User: The target is a MORN repeat protein from Halteria grandinella, possibly a single domain of it.

Target sequence: MLDGKRDGYGIVYCTSTNNDAWLYECEWKQGSPINNGRFIWIYGVKKWNQWEGPLMSDYLLTGTGSWQDEDRYSYQGQFKQGRFHGQGKYIYPNGDFYQGEWMNNNRTGQGRFTNPNVTSYDGQQKEEKQVGVHKYYEKQGVLTKKQDHK

Starting minibinder, 81 residues: MRIRAILRRDPDDPDEAIIEREIIDDDGVESSTVWVQDPDSDELTFPVLVELPGGRKRLVYLTIPVTGPDSEVEEEVDPDD

What is the site like?

Advisor: It is mostly a beta-sheet surface with adjoining loops. Every structure and outcome discussed here is computed rather than measured.

The binder's strand 3 pairs with the target through backbone hydrogen bonds to target I11 and Y13. From strand 4, F46 and P47 rest against target Y13, and L49 against target I40 and W48. Strand 5 brings K57, L59 and Y61 to the region around target V45 and W48.

User: What happens in a trial of V34→L, Q37→L and R56→L?

Advisor: It ranks far lower than the start. In strand 3, V34 lies against target I11, and Q37 grazes target R6 and Y13. In strand 5, R56 sits near the like charge of target R72. The variant has no reliable bound model, so contacts cannot show which replacement is responsible.

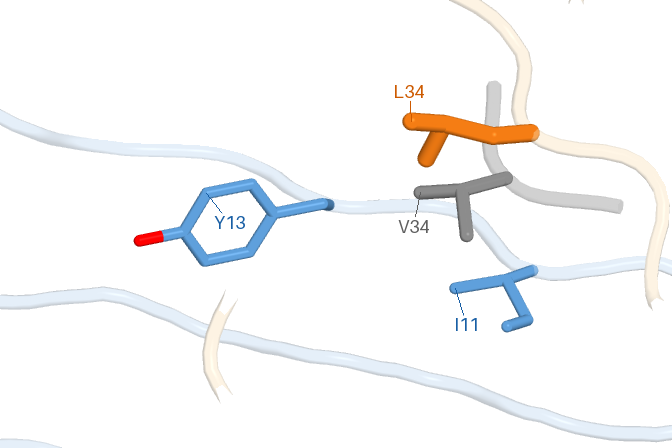
V34→L beside target I11 and Y13, with the old side chain gray, the new one orange and target residues blue. Each close-up shows one of several predicted models, with close polar atoms joined by dashes; the text goes by what most predictions agree on, which may be fewer bonds.

User: How about L49→Y with K57→D?

Advisor: Predicted binding is reduced. The tyrosine keeps leucine's contacts with target I40 and W48, adds target R38 and Q50, and hydrogen-bonds to target Q68. D57 also bonds to that glutamine and ends the charge repulsion with target R38, but gives up lysine's contacts with target W48 and Q50. Elsewhere, binder E51 gains a salt bridge to target R38, while L59 leaves target K46 and Y61 leaves target V45. Losing that loop may outweigh the additions.

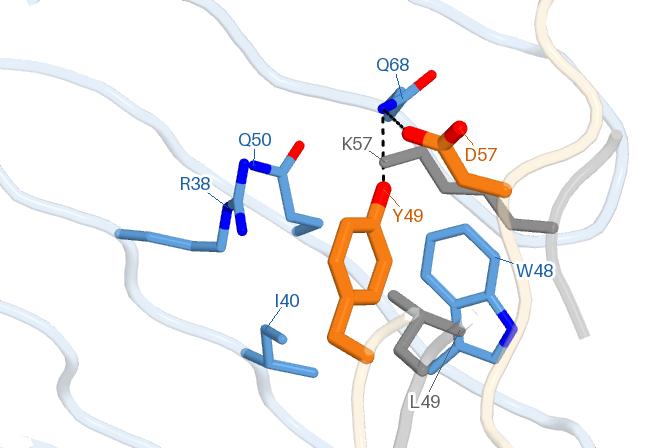
L49→Y and K57→D with target R38, I40, W48, Q50 and Q68.

User: And L49→N, K57→E and L59→V?

Advisor: These bring a large predicted loss. All three original side chains touch target W48, and L59 also meets target I42 and K46. No dependable pose emerges, but a polar asparagine and a shorter valine plausibly cover this hydrophobic patch less well.

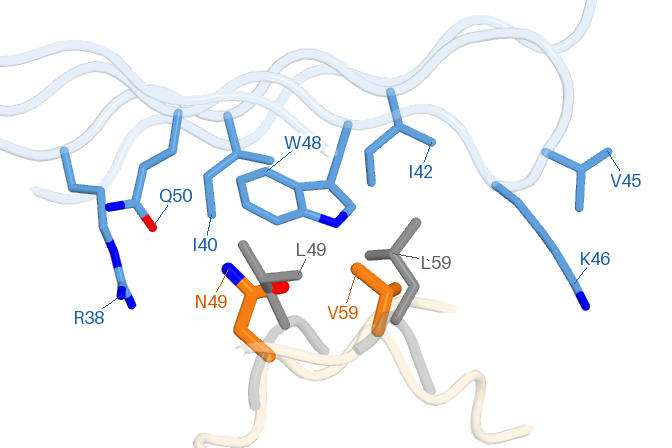
L59→V and L49→N, laid onto the earlier design's pose, near target I40, I42, K46 and W48.

User: What do E16→R, V36→I and L49→I do?

Advisor: They are expected to reduce affinity sharply. Beforehand, E16 in strand 2 brushes target M1 and R6, V36 touches target Y13, and L49 covers target I40 and W48. The variant's placement is uncertain. Arginine might repel target R6, or either isoleucine might fit poorly.

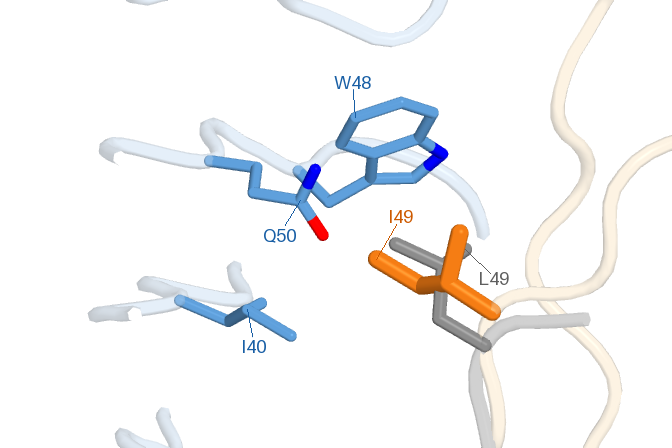
L49→I with target I40, W48 and Q50.

User: How does T33→I with Y61→R fare?

Advisor: It ranks much lower. T33 pairs its backbone with target I11, while Y61 lies against target V45 and hydrogen-bonds to its backbone. With no trustworthy model of the new complex, the cause stays open.

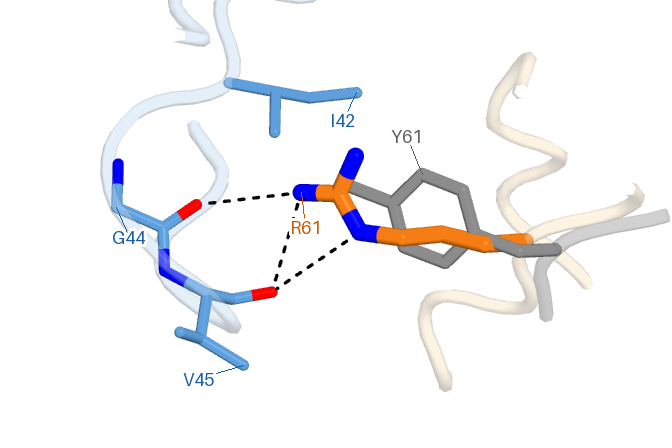
Y61→R with target I42, G44 and V45.

User: What about V34→F and L49→V?

Advisor: Predicted binding is greatly reduced. The side chain facing target I11 grows, and the one on target I40 and W48 shrinks. New contacts cannot be read reliably, but keeping both positions hydrophobic appears insufficient.

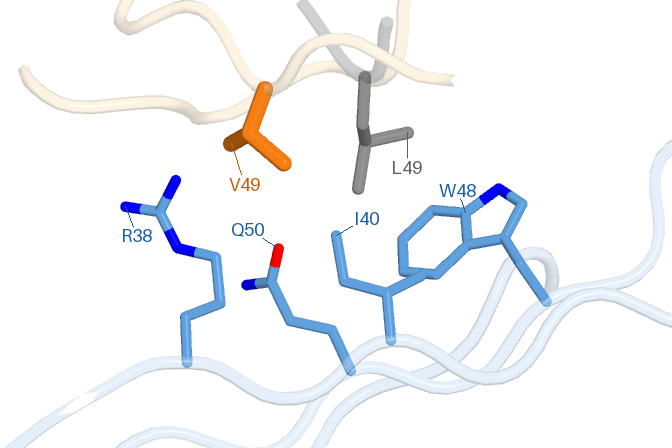
L49→V with target R38, I40, W48 and Q50.

User: And V34→K with L49→M?

Advisor: This is also a large predicted loss, with no settled pose. Lysine puts a charge where valine meets target I11, and methionine is more flexible than the leucine on target I40 and W48. Either could matter. The start remains the best design so far.

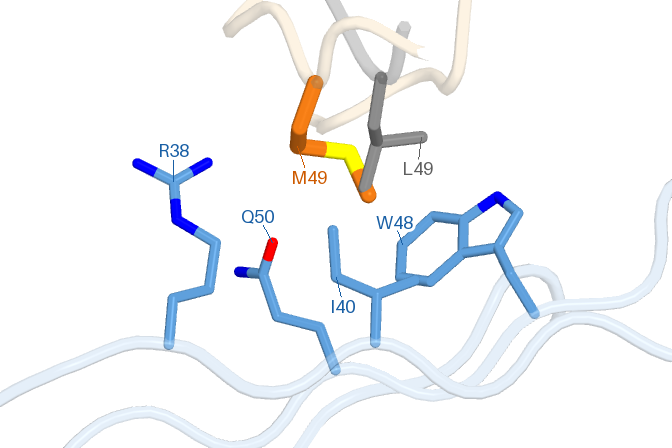
L49→M with target R38, I40, W48 and Q50.

User: What comes of D10→N, S32→R and D40→S?

Advisor: Predicted binding is improved, and all three replacements are carried forward. In strand 3, S32 hardly reaches target I11 and E25. Arginine lays its long chain against target Y9 and I11 and forms a salt bridge with target E25. Binder E30 is no longer close to that like charge, though W35 loses contact with target V12.

Neither loop aspartate has a steady target contact; afterwards N10 only grazes target M1, and S40 still has no steady partner. R32 is therefore the likeliest contributor, although this trial does not isolate it.

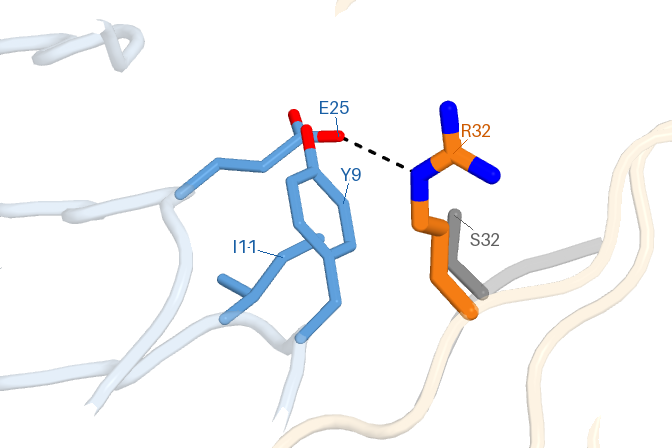
S32→R with target Y9, I11 and E25.

User: On that design, what do W35→L, F46→I and K57→T do?

Advisor: The variant ranks far lower than the best design so far. W35 in strand 3 spreads across target R6, G10, I11 and W28, while F46 touches target Y13 and K57 touches target W48. Each new side chain is smaller, so lost packing is a reasonable guess, without a reliable pose to confirm it.

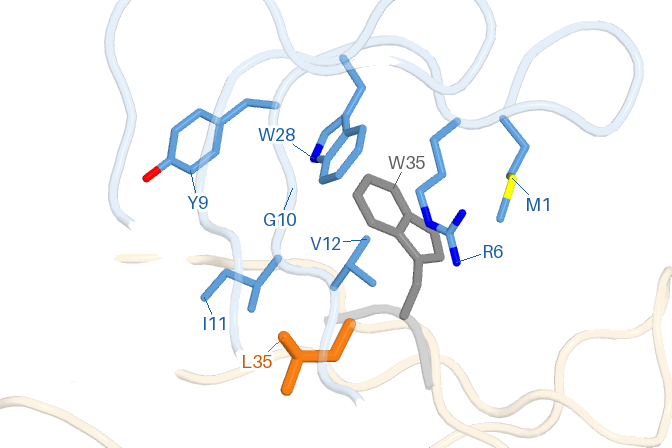
W35→L with target residues including R6, G10, I11 and W28.

User: What about E16→Q with R32→D?

Advisor: The pair is expected to reduce affinity greatly. In the best design so far, E16 forms a salt bridge with target R6, as R32 does with target E25. Both bridges disappear. Q16 merely brushes target M1, and D32 keeps target I11 but loses target Y9. Binder D32 and E30 now both put negative charge near target E25, and W35 loses its packing against target I11. This suggests that charge matching matters, though the two positions' shares are unknown.

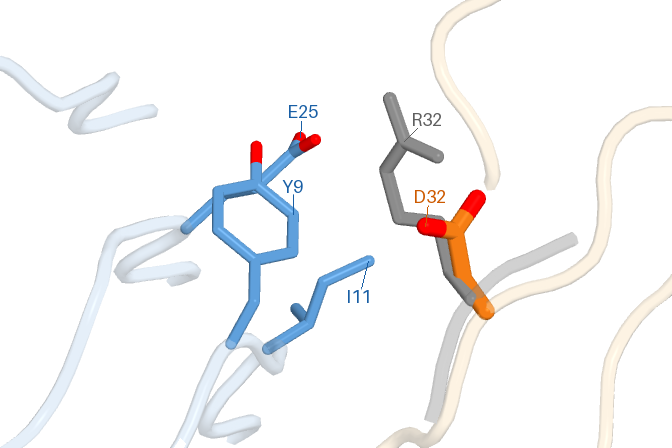
R32→D with target Y9, I11 and E25.

User: And R32→Y, W35→L and K57→L?

Advisor: Predicted binding drops steeply, and the binder cannot be placed with confidence. Tyrosine cannot reproduce the salt bridge to target E25, and L35 offers less surface than tryptophan to target R6 and W28. Both may contribute, as may changing the lysine on target W48.

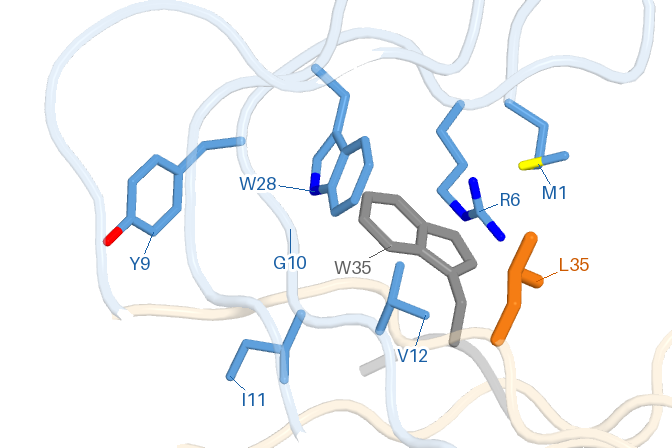
W35→L near target R6, G10, I11 and W28.

User: How does a trial of W35→F and Y61→R turn out?

Advisor: It gives a large predicted loss. F35 retains the backbone hydrogen bonds to target I11 and Y13, but its ring meets target M1 instead of target R6, G10, I11 and W28. R61 bonds to the backbone of target G44 and V45, yet loses tyrosine's packing against that valine. Hydrogen bonds alone apparently cannot make up for the lost aromatic packing.

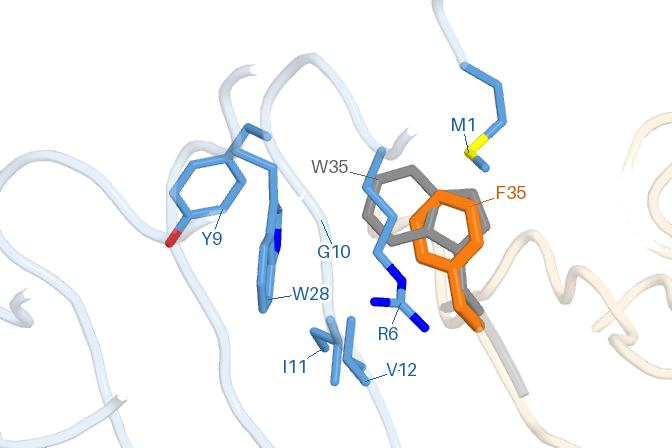
W35→F with target M1, R6, G10, I11 and W28.

User: What happens with E16→K and Q37→L?

Advisor: The design ranks much lower. E16 pairs with target R6, and Q37 lightly touches target R6 and Y13. The new arrangement is unresolved, but lysine could turn an attraction into repulsion. L37 may also be unfavorable, since both variants containing it fare poorly.

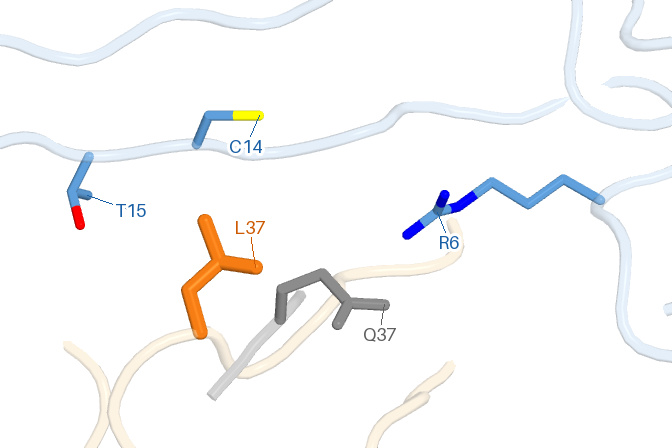
Q37→L, laid onto the earlier design's pose, with target R6, C14 and T15.

User: What about R32→E, W35→F and Y61→R?

Advisor: Predicted binding is strongly reduced. To a pair already seen to lose packing around target W28 and V45, this adds a negative charge where arginine pairs with target E25. No credible pose results, and the glutamate's own effect is unclear.

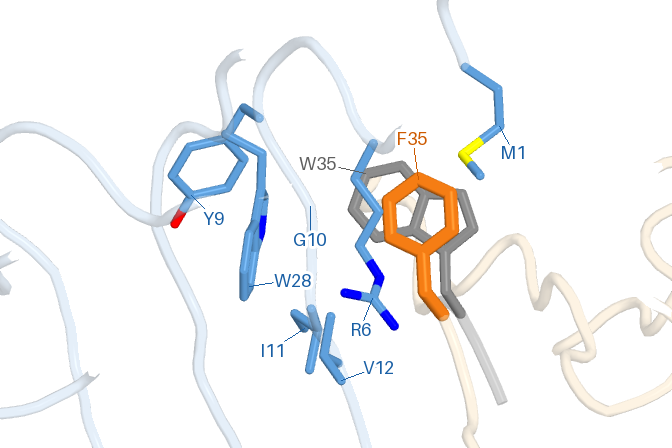
W35→F near target R6, Y9, I11 and W28.

User: And R21→Y, W35→F and K57→L?

Advisor: Expected affinity falls a long way. R21 in strand 2 only skims target I11, W35 fills the area by target R6 and W28, and K57 leans on target W48. The new contacts are uncertain. Every variant lacking W35 ranks far lower, which points to the tryptophan, though it is never replaced alone.

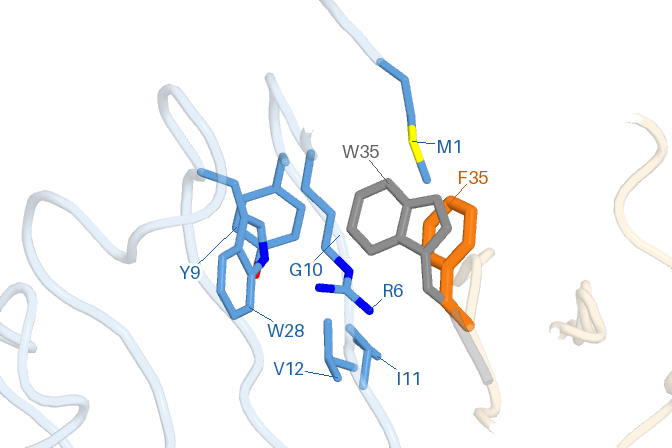
W35→F beside target G10, I11, V12 and W28.

User: What do Q37→P and Y61→W do?

Advisor: They give a predicted gain, and both join the best design so far. Where glutamine grazes target R6 and Y13, proline sits against target V12, and binder W35 regains contact with that valine. W61 preserves tyrosine's packing and backbone hydrogen bond with target V45. Proline may steady the local backbone, while tryptophan offers a broader ring that still donates a hydrogen bond. Their contributions cannot be separated.

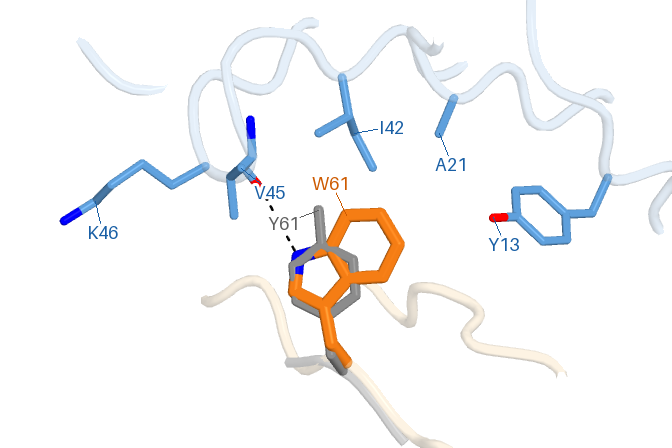
Y61→W with target Y13, A21, I42, V45 and K46.

User: From there, how do D13→F and F46→S fare?

Advisor: The variant ranks lower. Loop residue D13 has no steady target contact, whereas phenylalanine there touches target D3. S46, however, scarcely reaches target Y13, which F46 rests against. Losing that aromatic contact probably costs more than a ring beside an aspartate supplies.

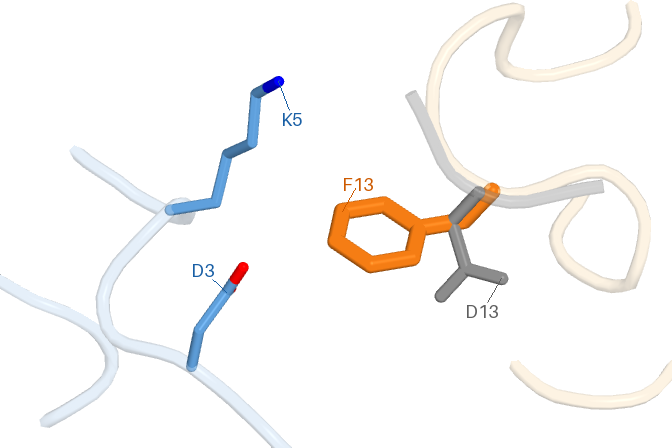
D13→F with target D3 and K5.

User: What about D12→S, L49→K and R56→L?

Advisor: The predicted loss is large. Neither D12, in a loop, nor R56 steadily contacts the target in the best design so far, while L49 covers target I40 and W48. A charge on that hydrophobic patch is the natural suspect, but there is no dependable pose to check.

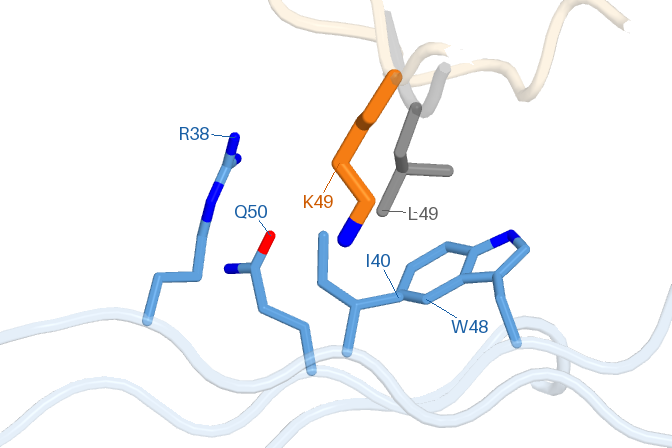
L49→K, laid onto the earlier design's pose, with target R38, I40, W48 and Q50.

User: Which design is best overall?

Advisor: The one carrying D10→N, S32→R, Q37→P, D40→S and Y61→W. It ranks far higher than the start, and its interface is predicted with confidence.

Final sequence: MRIRAILRRNPDDPDEAIIEREIIDDDGVESRTVWVPDPSSDELTFPVLVELPGGRKRLVWLTIPVTGPDSEVEEEVDPDD

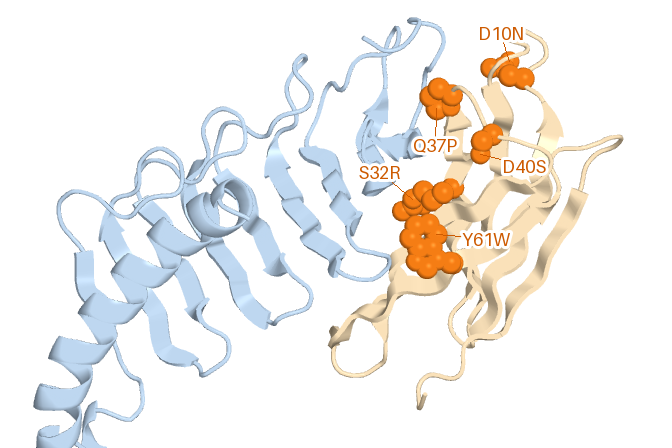
The whole final complex, with the target pale blue, the binder pale orange and side chains that differ from the start as orange spheres.

User: What does this target want from a binder?

Advisor: The predictions favor a strand whose backbone, at positions 33 and 35, pairs with target I11 and Y13. Along it they favor tryptophan at 35, reaching target R6 and W28, with compact V34, V36 and P37 around it. Complementary charges flank this core: arginine at 32 for target E25 and glutamate at 16 for target R6.

Across the sheet, they favor F46 and P47 against target Y13, leucines at 49 and 59 over target I40, I42 and W48, and the long chain of K57 on target W48. Position 61 appears to suit an aromatic hydrogen-bond donor facing target V45.

They argue against smaller side chains at 35 or 46, reversed charges at 16 or 32, leucine at 37 and arginine at 61. Every variant replacing V34 or L49 also ranks lower. Because all replacements come in groups, each of these preferences remains an inference.